# Editing an antibody against a DUF4825 protein

The target, a DUF4825 domain-containing protein from Bacilli, possibly a single domain of it: MNLEQYNTDYVGDNSKVSQLAALQDYPEGYTYDHIEIQSDKEPYQLIVFLKVEKASDKVAEELQSNSQSLFDLIGNLEQVAFVDTTSQEEIAHFTRKD

The starting antibody Fv: VH: EVKLHQSGAELVNPGASVKISCKAPGYTSTNFSMEWVKQRPGHGLEWIGEIILGYGKTNYNEKFKDKATFTADTSSNTAYMQLSSLTSDDSAVYYCAKIYEQYWGQGTTVTVSS VL: DIELTQSPSSMYASLGERVTITCKASQDIYKFLNWFQQKPGKSPKTLIYHTSILEDGVPSRFSGSGSGQDYSLIISSLEFEDMGIYYCLQAFSDLLTFGGGTKLELK

Binder residues carry HC for heavy chain or LC for light chain, numbered sequentially along each. All structures and binding effects here were predicted by computation, and none was measured.

At the start, the HC covered the target's Y10 to N14 and reached its S39, D40 and N76. The LC lay along the target's helix from S15 to L23 and the strand bearing Y32 and H34.

## 1. LC position 94

The opening edit, D to L at LC position 94 in CDR-L3, was expected to make no difference. Aspartate had formed a hydrogen bond with target S15 and a salt bridge with K16. Leucine merely rested against K16, so those polar contacts seemed dispensable.

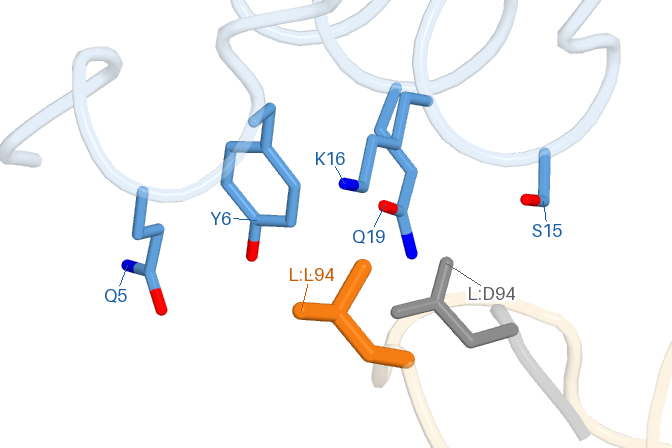
LC D to L at position 94 near target S15 and K16, with the old side chain gray, the new one orange and the target blue. Only one of the repeated predictions is pictured each time, with dashes for its possible hydrogen bonds; the text goes by what most predictions agree on, which may be fewer bonds.

## 2. HC position 50

Changing E to Y at HC position 50 in CDR-H2 also left predicted binding level. Glutamate had sat near the like charge of target D13, whereas tyrosine packed against D13 and hydrogen-bonded to it. Why this apparent improvement earned nothing was unclear.

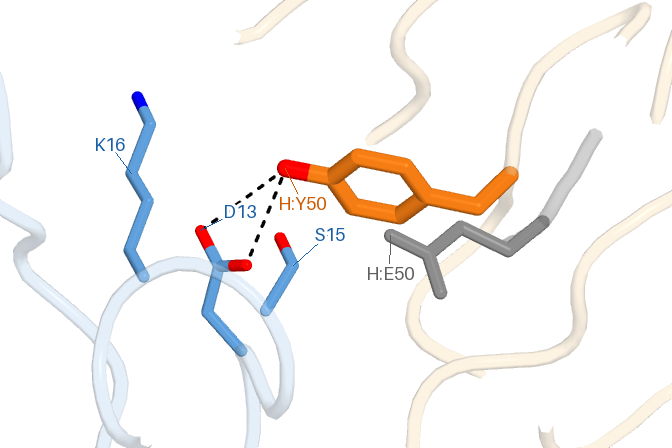
HC E to Y at position 50 near target D13, S15 and K16.

## 3. LC positions 30 and 92

Together, Y to S at LC position 30 and F to Y at LC position 92 were expected to hurt badly. Both original rings had leaned on target L23, and LC F92 also on Q19. The variant could not be placed reliably, so lost hydrophobic cover was only a possible cause.

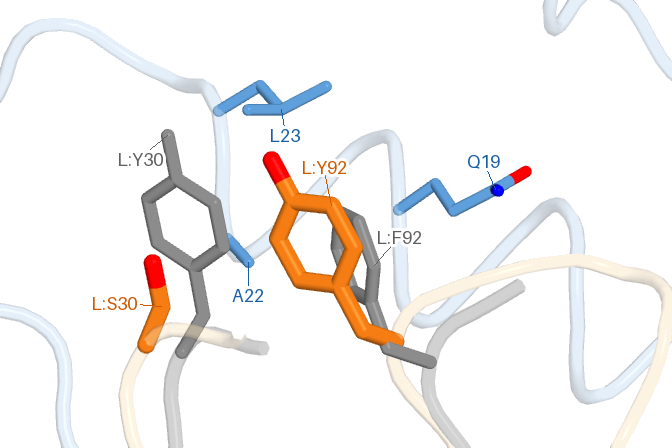
LC Y to S at position 30 and F to Y at position 92, overlaid on the earlier pose near target Q19, A22 and L23.

## 4. LC position 50

No change was expected from H to L at LC position 50 in CDR-L2. Histidine had lain against target H34, and leucine met target Y32 instead, apparently an even trade.

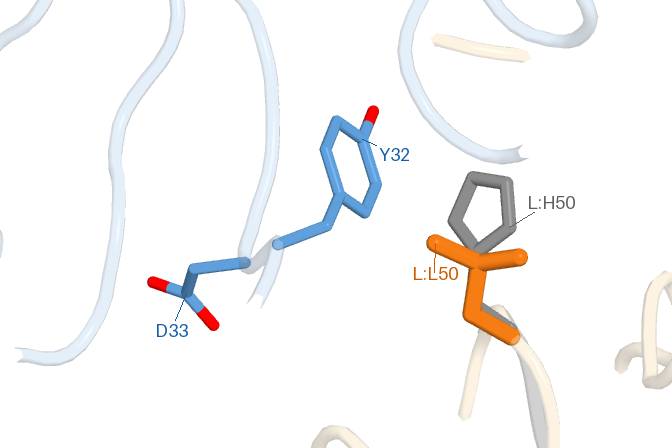
LC H to L at position 50 near target Y32 and D33, with the old binder overlaid on the new pose.

## 5. HC position 55 and LC position 92

This round paired Y to I at HC position 55 with F to L at LC position 92, and was expected to hurt. The tyrosine had touched target Y10 and hydrogen-bonded to N76, while the phenylalanine had covered Q19 and L23. No dependable pose emerged, and either edit could have been responsible.

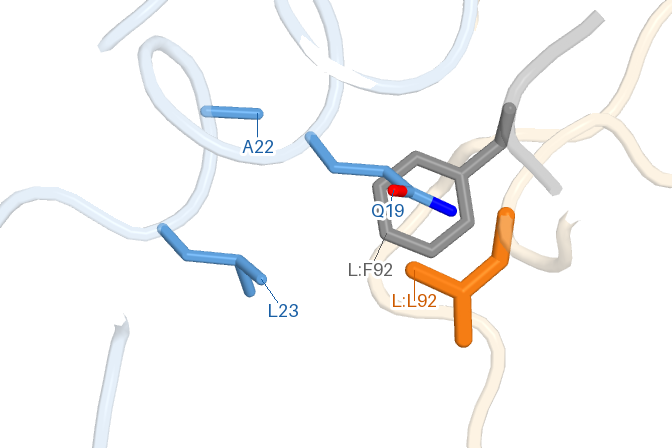
LC F to L at position 92 near target Q19, A22 and L23.

## 6. LC positions 31 and 92

Combining K to H at LC position 31 with F to S at LC position 92 was expected to be neutral. Histidine removed a positive charge near target K51 and made no lasting contact. Serine gave up the contacts with target Q19 and L23, and its backbone bonded to Y6. The ring was therefore replaceable, at least in this pairing.

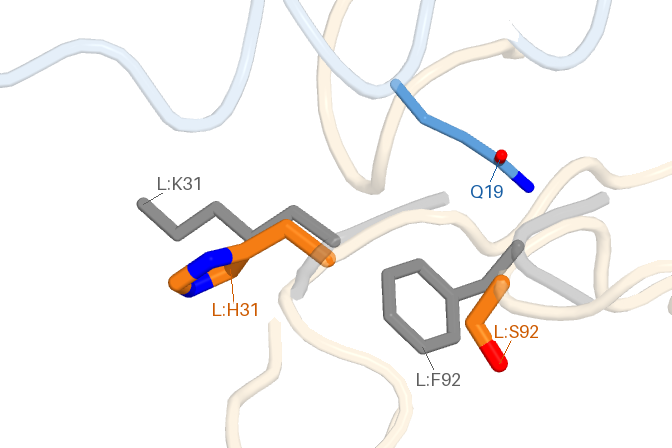
LC K to H at position 31 and F to S at position 92 near target Q19, with the old binder overlaid on the new pose.

## 7. HC positions 31 and 100

The edits N to S at HC position 31 and Y to F at HC position 100 were jointly expected to hurt. Asparagine, in CDR-H1, had packed and hydrogen-bonded at target S39. Tyrosine, in CDR-H3, had rested on target N14. The new pose was too uncertain to show what went missing.

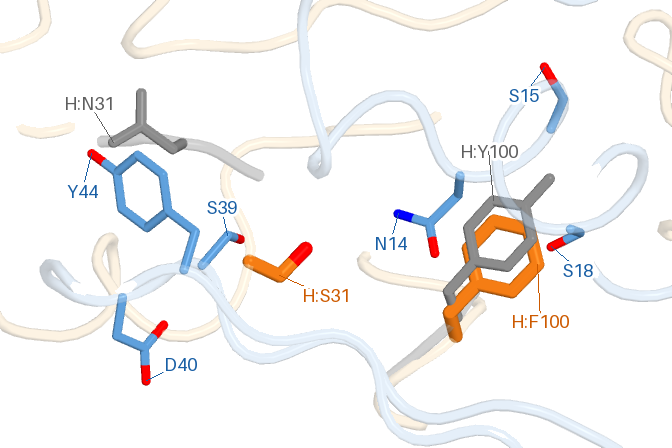
HC N to S at position 31 and Y to F at position 100, overlaid on the earlier pose near target N14, S39 and D40.

## 8. LC position 94

With D to E at LC position 94, binding was expected to hold steady. The longer acid kept the salt bridge to target K16 and lost the bond to S15, again suggesting a tolerant position.

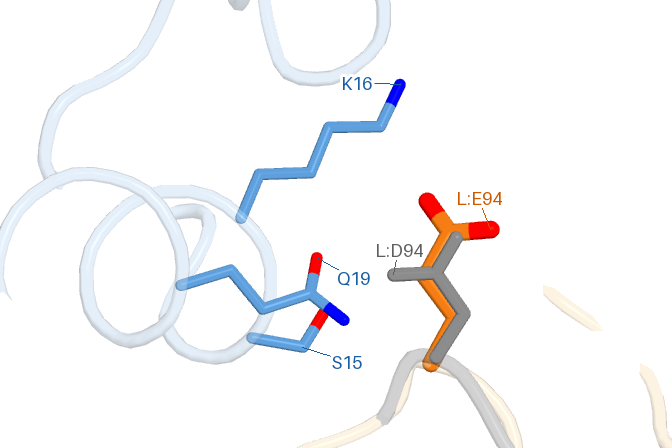
LC D to E at position 94 near target S15, K16 and Q19.

## 9. HC position 57 and LC position 49

Making K to G at HC position 57 alongside Y to L at LC position 49 was expected neither to help nor to hurt. Glycine surrendered lysine's salt bridge to target D13 and its packing on Y10, with no evident penalty. The LC framework position had no stable target contact before or after.

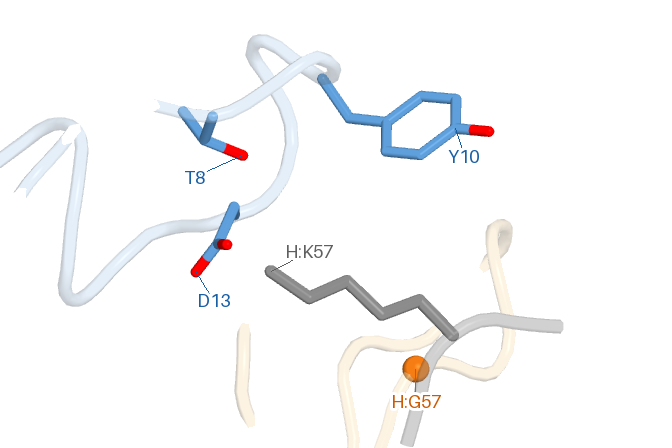
HC K to G at position 57 near target T8, Y10 and D13.

## 10. HC position 27

The edit Y to R at HC position 27 was expected to change little. Tyrosine had made no persistent contact, and arginine only grazed target D40, probably too loosely for the opposite charges to matter. The starting design remained the current lead.

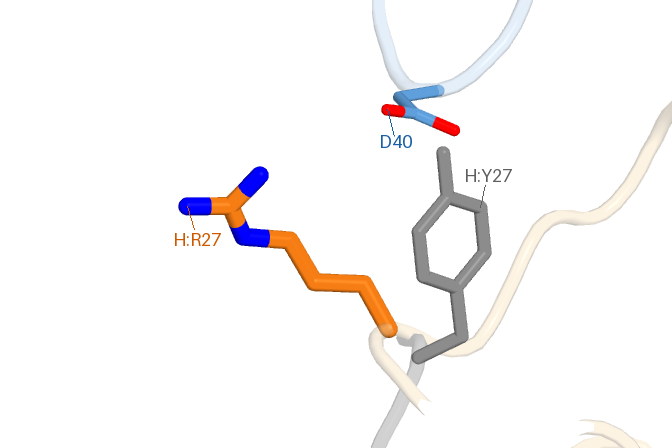
HC Y to R at position 27 near target D40.

## 11. HC position 32

Next came F to K at HC position 32 in CDR-H1, which was expected to help and became the current lead. Phenylalanine had only brushed target S39. Lysine packed along target I37 and hydrogen-bonded to its backbone, while neighbouring HC S33 gained a backbone-to-backbone bond with target G12. A flexible chain with a donor at its tip could plausibly reach a carbonyl that a phenyl ring could not satisfy.

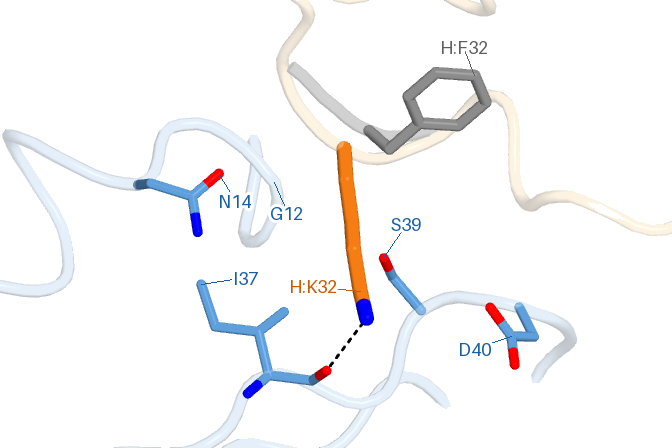
HC F to K at position 32 near target G12, I37 and S39.

## 12. HC position 33

On that design, S to N at HC position 33 was expected to hurt. Serine had bonded to target G12 and N14, but asparagine held only the N14 backbone. The larger side chain may have fitted poorly among its existing neighbours.

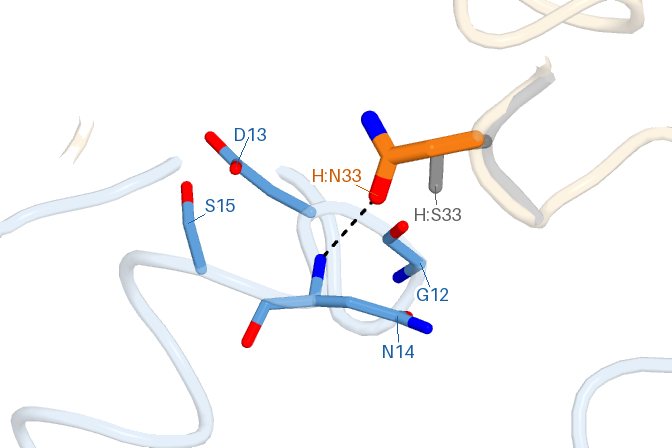
HC S to N at position 33 near target G12, D13, N14 and S15.

## 13. HC position 100

Changing Y to E at HC position 100 was expected to hurt severely. Glutamate still touched target N14, but HC S33 lost its bonds to target G12 and N14. Replacing a broad ring with a charge, close to the acidic target D13, may have unsettled the whole patch.

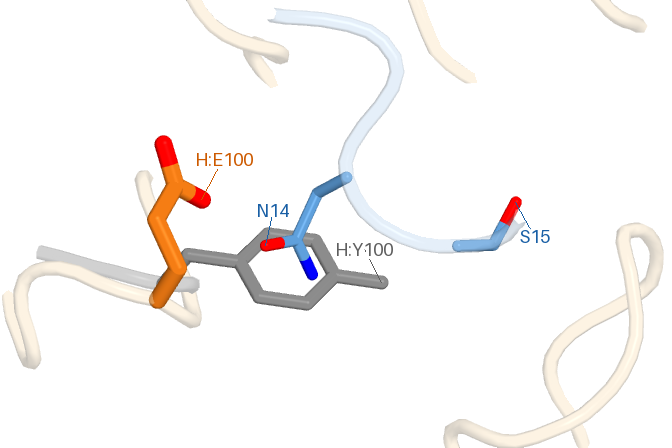
HC Y to E at position 100 near target N14 and S15.

## 14. LC position 94

The edit D to N at LC position 94 was expected to have no real effect. The neutral amide lost the salt bridge to target K16 and only skimmed S15, K16 and Q19. As with leucine, the charge seemed unnecessary.

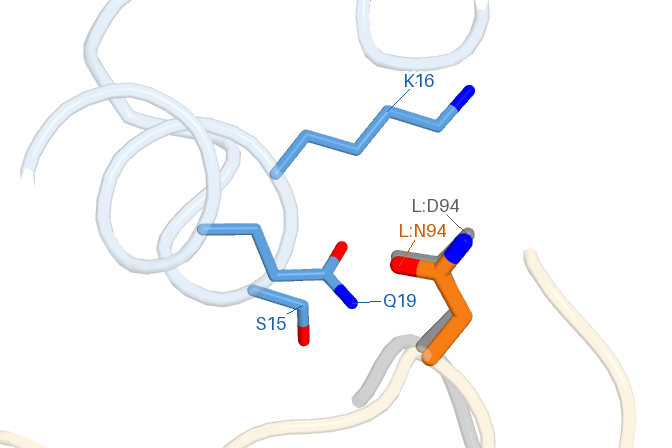
LC D to N at position 94 near target S15, K16 and Q19.

## 15. HC positions 33 and 52

Here S to N at HC position 33 came with I to L at HC position 52. The pair was expected to help and became the current lead. Asparagine gave up serine's bond to target G12 but hydrogen-bonded to both D13 and N14. Leucine kept isoleucine's contacts with target Y10 and D13 and added G12.

Asparagine alone had been unfavorable, so leucine, which branches farther from the backbone, perhaps made room for it. Leucine was never tried alone.

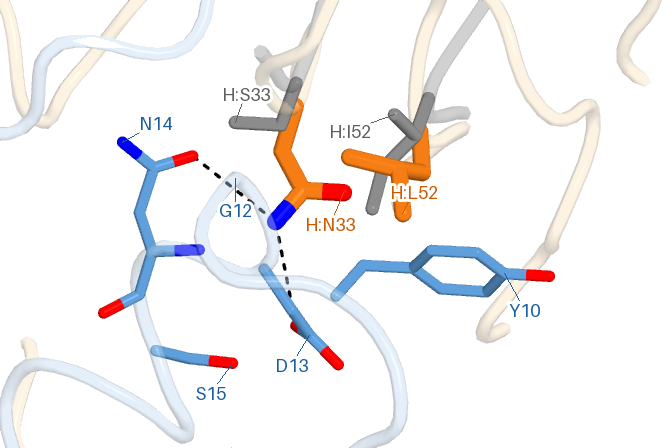
HC S to N at position 33 and I to L at position 52 near target Y10, G12, D13 and N14.

## 16. LC position 32

The edit F to L at LC position 32 in CDR-L1 was expected to help, and it was carried forward. The ring had spanned target S18, A22 and Y32, whereas leucine settled on the hydrophobic A22 and L23. HC N33 gained a bond to target S15 and LC Y30 reached M1, although some other contacts lapsed. The smaller side chain may have let the helix seat better.

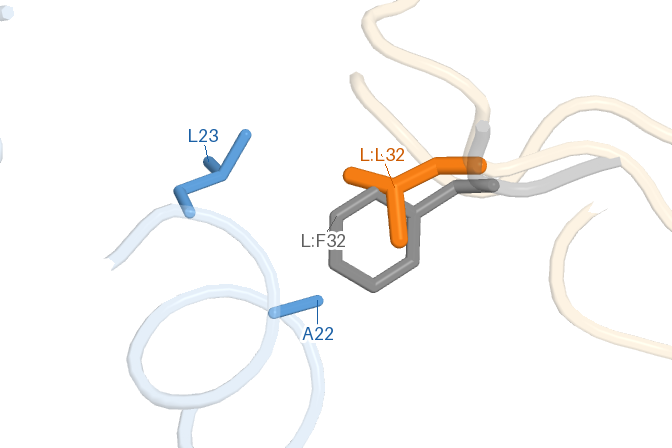
LC F to L at position 32 near target A22 and L23, with the old binder overlaid on the new pose.

## 17. LC positions 53 and 96

Introducing I to R at LC position 53 and L to F at LC position 96 was expected to help, and both joined the current lead. Isoleucine had simply touched target D33. Arginine formed a salt bridge with that acid and hydrogen-bonded to target H34. Phenylalanine reached target S15, where leucine had made no regular contact. New hydrogen bonds also linked HC E35 to target S15 and LC Y49 to target Y32. Neither edit could be credited separately.

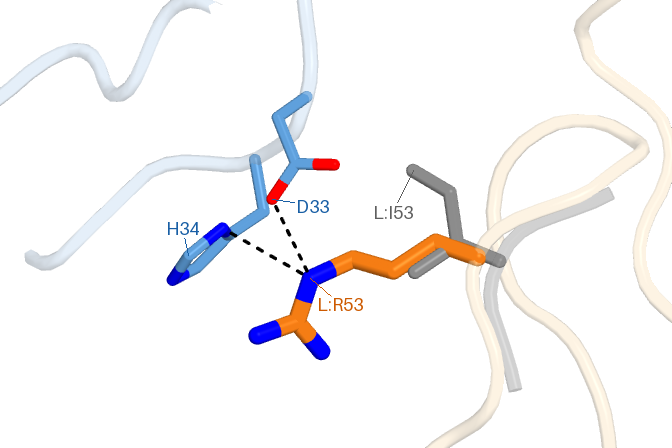
LC I to R at position 53 near target D33 and H34.

## 18. HC position 100

Alone, Y to F at HC position 100 was expected to leave binding unchanged, so the current lead stood. Phenylalanine kept tyrosine's packing on target N14 and S15 but lost S18. Set beside glutamate's result, this suggested that the ring mattered more than the hydroxyl. It also cast suspicion on the HC position 31 edit in round 7, though the background differed.

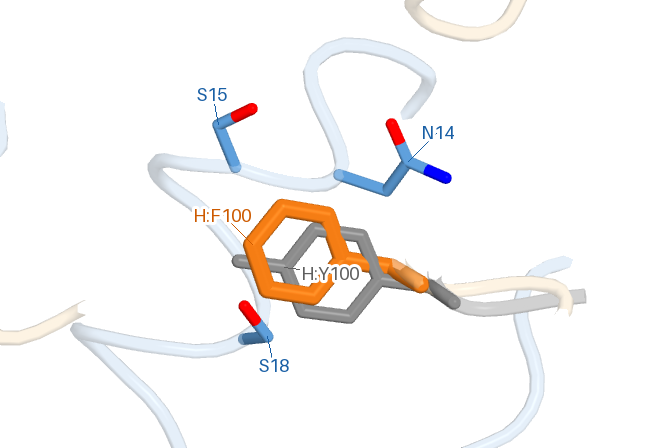
HC Y to F at position 100 near target N14, S15 and S18.

## What the predictions favored

The best design came from round 17: VH: EVKLHQSGAELVNPGASVKISCKAPGYTSTNKNMEWVKQRPGHGLEWIGEILLGYGKTNYNEKFKDKATFTADTSSNTAYMQLSSLTSDDSAVYYCAKIYEQYWGQGTTVTVSS VL: DIELTQSPSSMYASLGERVTITCKASQDIYKLLNWFQQKPGKSPKTLIYHTSRLEDGVPSRFSGSGSGQDYSLIISSLEFEDMGIYYCLQAFSDLFTFGGGTKLELK

It carried HC K32, N33 and L52 with LC L32, R53 and F96. It was expected to bind far better than the start, and its interface was modelled with confidence.

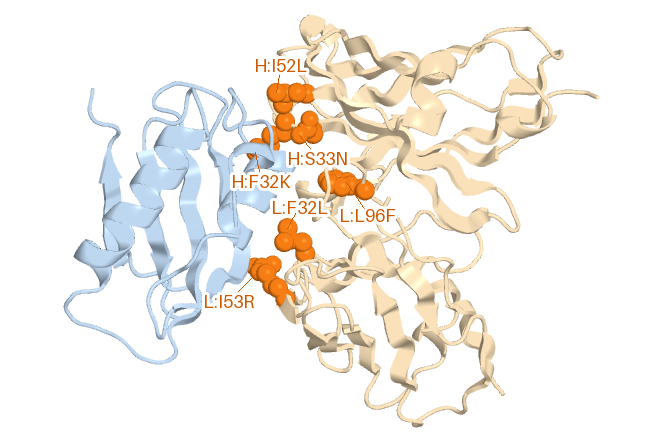
The final complex, with the target pale blue, the binder pale orange and side chains changed from the start as orange spheres.

Around target G12 to S15, the predictions favored hydrogen bonding framed by close packing. That meant lysine at HC position 32 reaching the target's I37 backbone, asparagine at HC position 33 paired with leucine at HC position 52, and an aromatic ring at HC position 100. The target's A22 and L23 suited a compact hydrophobic residue at LC position 32. Arginine at LC position 53, facing target D33, and phenylalanine at LC position 96, against target S15, were favored as a pair.

Salt bridges from LC position 94 and HC position 57 appeared optional. The predictions argued against glutamate at HC position 100 and against HC N33 without HC L52. They also urged caution in changing HC N31, HC Y55 or LC Y30, each of which was replaced only within an unfavorable pair.